A minibinder against a betaproteobacterial chorismate pyruvate-lyase

The binder covers a patch of helices, loops and a little strand on a probable chorismate pyruvate-lyase from Betaproteobacteria. Much of this surface is aliphatic or aromatic, with arginines alongside. The structures and binding effects described here all come from computational prediction, not measurement.

Target sequence: MSIARRQAWRESLLRTTDSARAPFNNWLRGRGSLTARIQAKGRFAVRVLRQELGTPTADEARVLGIEPGVQAWVREVALFCDDQIVVFAHTVLPRRPRGPLTVWLARLGNRSLGALLFSHPGFTRGQLTFNRLDHRHALFEPALTALQLGGSEAPTMLWARRSRFGFGGQSVLVSEVFSPLLWQVPALL

Starting binder sequence: MSDDEESYKITPEDLRIARAFLREFKRTGSESVLEEALDYFFRRGKLAAAFYFALEADRWLERNR

The two are predicted to dock like this:
Amino acid sequence: MSIARRQAWRESLLRTTDSARAPFNNWLRGRGSLTARIQAKGRFAVRVLRQELGTPTADEARVLGIEPGVQAWVREVALFCDDQIVVFAHTVLPRRPRGPLTVWLARLGNRSLGALLFSHPGFTRGQLTFNRLDHRHALFEPALTALQLGGSEAPTMLWARRSRFGFGGQSVLVSEVFSPLLWQVPALL
Amino acid sequence: MSDDEESYKITPEDLRIARAFLREFKRTGSESVLEEALDYFFRRGKLAAAFYFALEADRWLERNR
Repeated sequence: MSIARRQAWRESLLRTTDSARAPFNNWLRGRGSLTARIQAKGRFAVRVLRQELGTPTADEARVLGIEPGVQAWVREVALFCDDQIVVFAHTVLPRRPRGPLTVWLARLGNRSLGALLFSHPGFTRGQLTFNRLDHRHALFEPALTALQLGGSEAPTMLWARRSRFGFGGQSVLVSEVFSPLLWQVPALL
Repeated sequence: MSDDEESYKITPEDLRIARAFLREFKRTGSESVLEEALDYFFRRGKLAAAFYFALEADRWLERNR
């Protein structure tokens, strides 16, 4: 009960914390393309960290409406602003192996999937949900590694957001974990 | 620039070409038509058009098998 509640994604940030007015809200609650928002601050770049078939978590499968244990495409990237890694993105796409979308995804490389999701006229974005990740969340350690925040000064928690994009029967779940640099460096606010 | 906003737009010409590829893919079921369509758009930096084609092709396959 309590562990599941602490790791739950929520449509609103908790009011019992000071986080409701924290500077990170500008980044977490932004409506537009995250890619475009980073581009407004500096040179945007993407680095693919992994892209493979994997098994979504039970929570991810539930949100995507797929059976637990069914494999999906998992794409993880680091998003850069200039030379700074500012976002770790974890995307789950439930697709048949060897389908047209799978072939397209294999060719995408170091290009922004998020920007394509926002620019496609047929996709609708579901409700943004938010989470404060700690060591108990499956994305926490991969995000720390990707954001280069390890070592003795590693944060004990990271802010994240998640939304589902839909087009016909296709769903895509995008989770984004934000580097604290985005609200610690004034030029990035 | 080629990595800017233009690769994320779908022009009317892109749509016509993508729909032509879709018609051929639906008629034949051919993986070579799929590869040709994706090669066409990726070579021209038309990422969004390639995505539109792939999504519509997958949607059609789901409905028909």

The binder faces the target mainly with its second and third helices. Helix 2 lies along the target's V103, W104 and R107, while helix 3 runs from the target's R111 and L116, past L101 and F167, to R96. Each mutant is made from, and compared with, the best design so far, called the current lead. At first this is the starting design.

1. E56->L, in helix 3, is predicted to be strongly deleterious. The glutamate rests against the target's F167, whereas the leucine finds no lasting partner. The binder's F51 also trades the target's L117 for F167, and its L55 leaves H120 and F123. The cost may lie in this disturbance of neighboring packing.

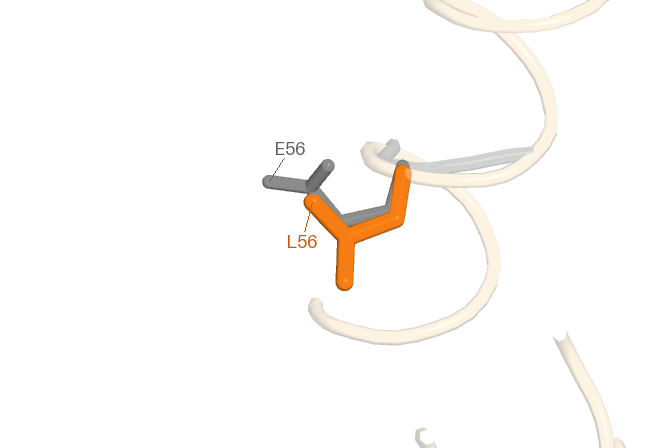
E56->L with the old binder laid onto the new pose, the old side chain gray and the new one orange; target residues, blue in close-ups, are too distant to be drawn here. These views use one predicted model apiece and draw its polar contacts as dashes; a bond that most other predictions lack is treated as absent in the text.

2. F51->W, also in helix 3, comes out far behind in the prediction. The phenylalanine sits among the target's L101, W104, L116, L117, H120 and F123, and with tryptophan the binder can no longer be placed reliably. A site this well surrounded probably lacks room for the larger indole ring.

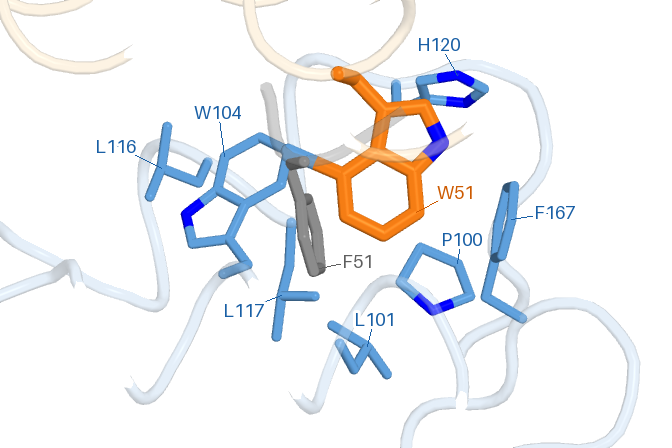
F51->W among the target's P100, L101, W104, L116, L117, H120 and F167.

3. L55->I, one turn further along, is predicted to be neutral. Isoleucine keeps the leucine's contacts with the target's L101, H120 and F167 but lets go of F123. A hydrophobic side chain of equal volume seems to serve about as well despite its different branching. With nothing gained, the current lead keeps leucine.

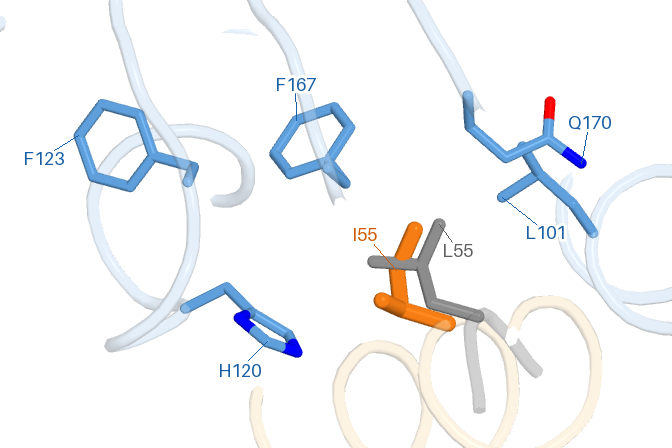
L55->I beside the target's L101, H120, F123, F167 and Q170.

4. L55->M underperforms in silico. Methionine still reaches the target's L101, F123 and F167, but not H120. Further off, the binder's L34 loses the target's V103, and its E62 loses a salt bridge with R96. The flexible, unbranched chain may seat the helix less firmly than leucine or isoleucine does.

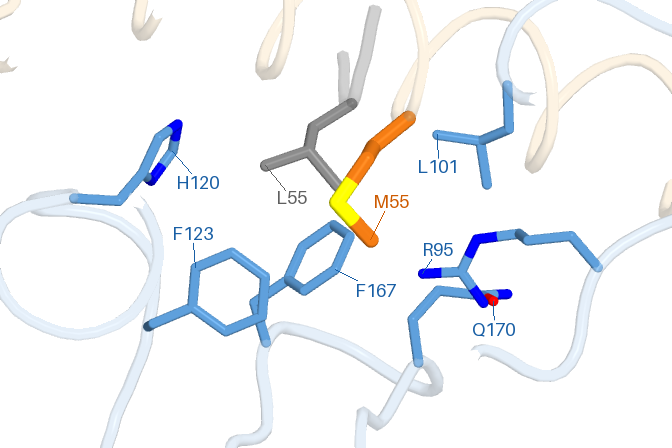
L55->M with the target's R95, L101, H120, F123, F167 and Q170.

5. With D39->A, in helix 2, predicted binding is much weaker. The aspartate forms a salt bridge with the target's R107, which a methyl group cannot do, and the mutant has no well-defined position on the target. The charge pair plausibly helps hold helix 2 in register.

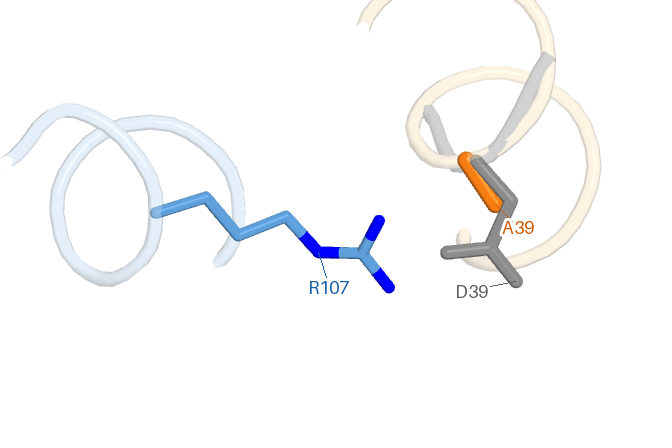
D39->A laid onto the earlier design's pose, opposite the target's R107.

6. A57->K, in helix 3, is predicted to diminish binding sharply. The alanine's methyl lies against the ring of the target's P100, while the lysine mutant gives no trustworthy complex. A long, charged side chain is probably hard to accommodate at such a close, nonpolar contact.

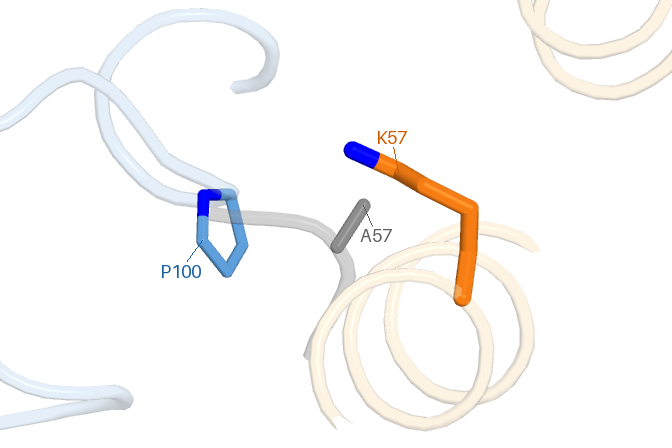
A57->K next to the target's P100.

7. D39->E falls far behind the current lead in the prediction. Glutamate retains the charge that pairs the aspartate with the target's R107, yet the binder's placement becomes uncertain. Charge alone therefore seems insufficient, and the extra methylene may put the carboxylate at an unsuitable distance or angle.

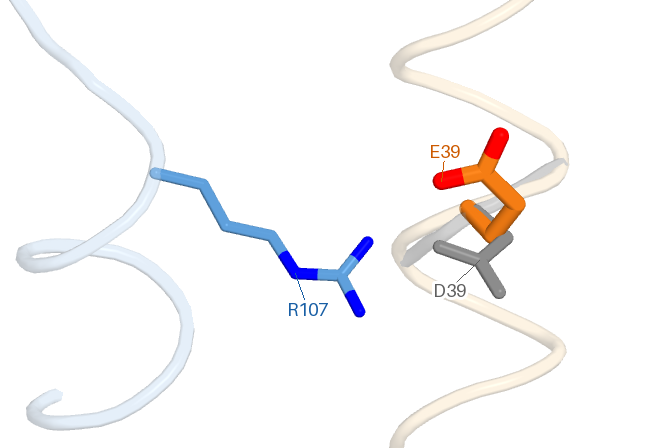
D39->E and the target's R107, with the mutant laid onto the earlier design's pose.

8. D39->W is predicted to be highly deleterious. A bulky, neutral ring replaces the salt bridge to the target's R107, and no convincing binding mode emerges. Tryptophan can stack on arginine in principle, but together with alanine and glutamate this result suggests that both the charge and the short reach of aspartate matter.

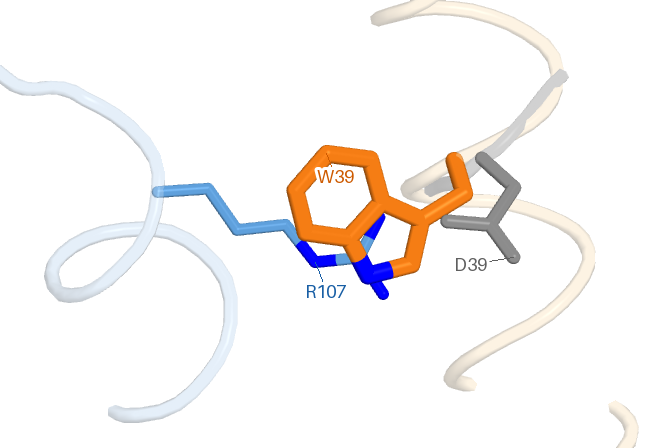
D39->W superposed on the earlier design's pose, near the target's R107.

9. F42->Y, in helix 2, underperforms by a wide margin in silico. The phenylalanine nestles against the target's W104, R107, L108 and R111, and with tyrosine the complex is no longer predicted with confidence. The only addition is a hydroxyl, which may clash or be buried without a hydrogen-bond partner.

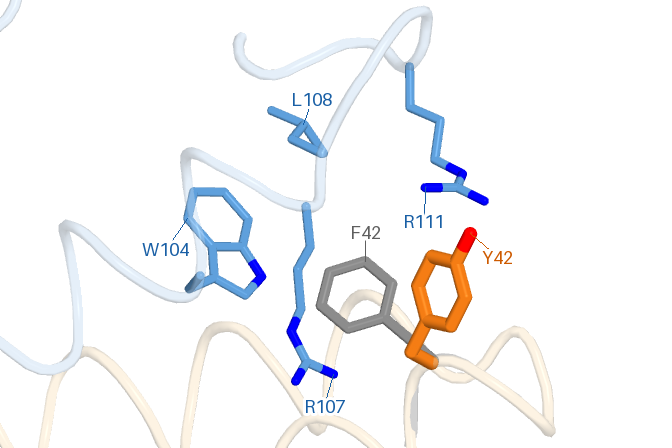
F42->Y laid onto the earlier design's pose, with the target's W104, R107, L108 and R111.

10. D58->E, in helix 3, is predicted to be beneficial, and this mutant becomes the current lead. The aspartate pairs with the target's R96, touches P100 and L101, and hydrogen-bonds to the L101 backbone. Glutamate keeps only the L101 packing and hydrogen bond. Elsewhere, the binder's E62 also loses its salt bridge with R96, while its Y8 gains a hydrogen bond to the backbone of the target's S112. The longer side chain may let the binder settle more comfortably while still holding L101, though the contacts alone do not explain the gain.

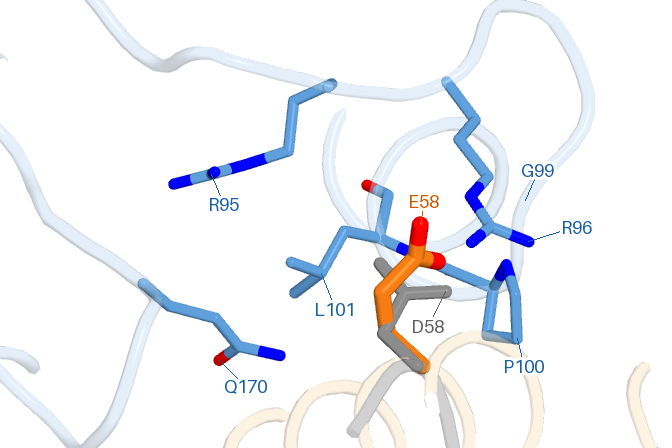
D58->E with the target's R95, R96, G99, P100, L101 and Q170.

11. R59->E, made with E58 now in place, leaves predicted binding far weaker. This helix 3 arginine lies against the target's F167, and the glutamate mutant has no dependable docking position. Arginine suits an aromatic neighbor better than a carboxylate does, and another acid among the binder's E56, E58 and E62 could add repulsion within the helix.

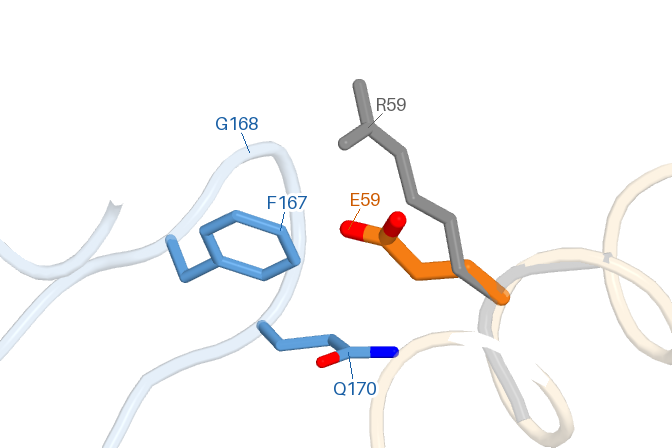
R59->E laid onto the earlier design's pose, near the target's F167, G168 and Q170.

12. A57->I comes out far behind in the prediction. The alanine's contact with the target's P100 gives way to a poorly defined complex. Since nonpolar isoleucine fares much as lysine does, size is the likelier shared problem, with helix 3 apparently passing too close to the proline for either.

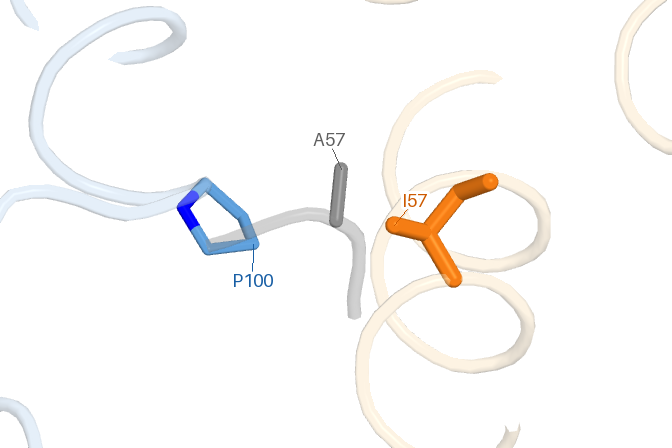
A57->I beside the target's P100.

13. L47->P, early in helix 3, is predicted to diminish binding greatly. Leucine touches the target's R111 and L116, whereas proline keeps only L116, and the whole binder shifts. Its Y8 loses the hydrogen bond to the target's S112, its L34 comes away from P100 and V103, and its F51 picks up P100 and F167. Proline's short reach and constrained backbone may alter how the helix sits, which would account for such distant effects.

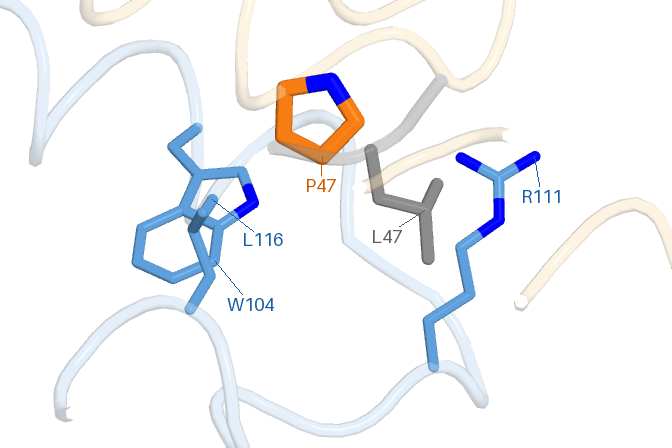
L47->P with the target's W104, R111 and L116.

14. L61->Y, near the end of helix 3, is predicted to boost binding, and it joins E58 in the current lead. Leucine touches only the target's P100, while tyrosine extends over G99 as well. The binder's E62 regains its salt bridge with the target's R96, although its Y8 loses the S112 hydrogen bond and its L47 leaves L116. A flat ring is a good match for the shallow surface of a glycine and a proline, and the broader cover probably contributes to the gain.

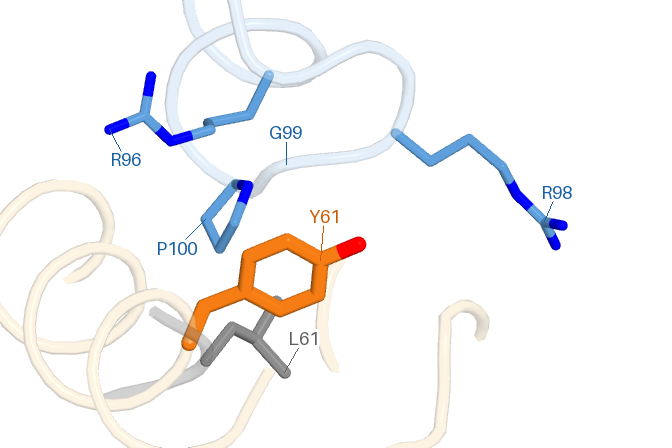
L61->Y alongside the target's R96, R98, G99 and P100.

15. Y61->Q heavily underperforms the current lead in silico. Without the ring over the target's G99 and P100, the prediction fails to settle on a bound arrangement. Glutamine can form hydrogen bonds but offers little nonpolar surface, which suggests that packing is what tyrosine, and to a lesser degree leucine, supplies here.

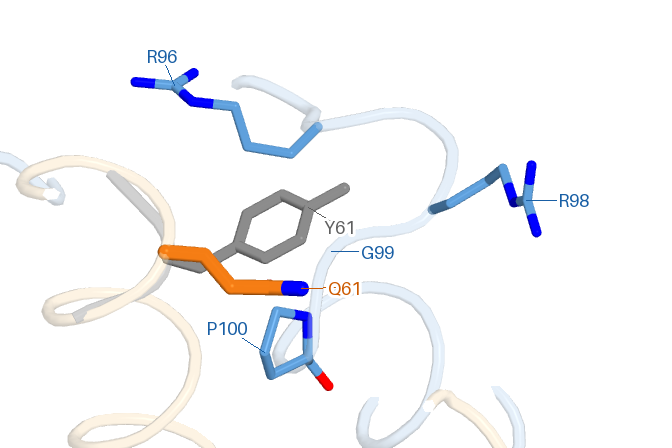
Y61->Q laid onto the earlier design's pose, by the target's R96, R98, G99 and P100.

16. With L38->D, in helix 2, predicted binding is much weaker. Leucine fits against the target's V103, W104 and R107, and the aspartate mutant cannot be positioned with any assurance. Even with an arginine nearby, losing hydrophobic packing and pressing a charge against valine and tryptophan is likely to be costly.

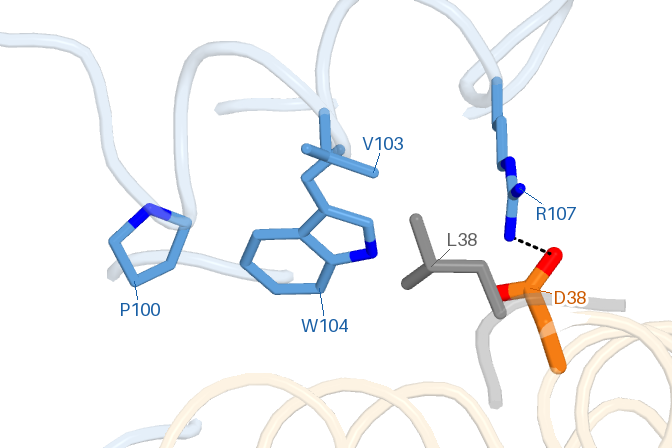
L38->D superposed on the earlier design's pose, with the target's P100, V103, W104 and R107.

17. A54->F, in the middle of helix 3, is predicted to be severely deleterious. In the current lead the alanine abuts the target's W104, and phenylalanine yields no credible complex. The methyl probably fills the available space already, so that a ring would push the two surfaces apart.

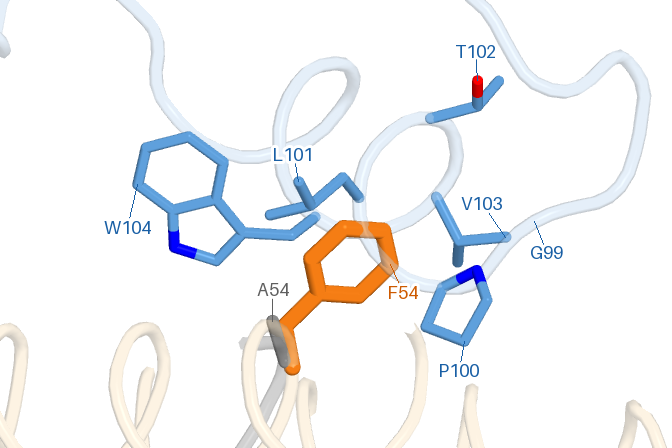
A54->F laid onto the earlier design's pose, against the target's stretch from G99 to W104.

The best design overall is mutant 14, which carries D58->E and L61->Y and comes out far ahead of the starting design in the prediction, with a confidently modelled interface.

Final binder sequence: MSDDEESYKITPEDLRIARAFLREFKRTGSESVLEEALDYFFRRGKLAAAFYFALEAERWYERNR

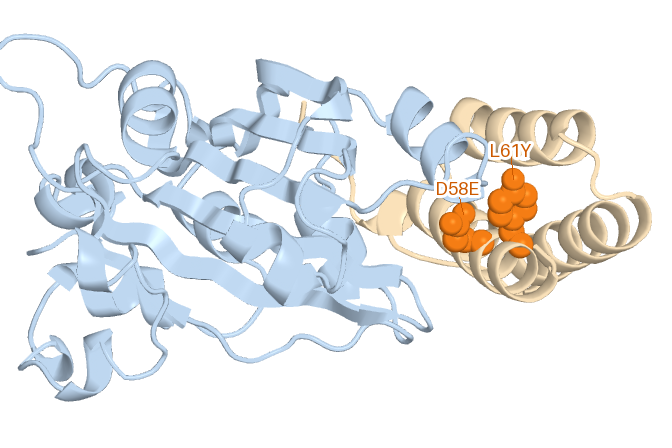
The whole final complex, with the target pale blue, the binder pale orange and the side chains changed by D58->E and L61->Y as orange spheres.

Against this target, the predictions favor a closely fitted hydrophobic core. The binder's L38, F42 and F51 gather around the target's W104, and its L55 covers L101, H120 and F167. Phenylalanine is preferred to the larger aromatic tried at each of positions 42 and 51, and position 55 accepts leucine or isoleucine more readily than methionine. Alanine is favored at binder positions 54 and 57, where helix 3 meets the target's W104 and P100, while position 61 does best with a tyrosine ring over G99 and P100.

Around that core, the predicted preferences depend on side-chain length as well as charge. The binder does best with aspartate at 39 to pair with the target's R107, glutamate at 58 to reach the L101 backbone, and arginine at 59 against F167. Its E56 is also worth keeping, although it has no steady target contact in the final complex. The predictions argue against added bulk at the close contacts, an acid at 38 or 59, glutamine in place of the ring at 61, and proline at 47.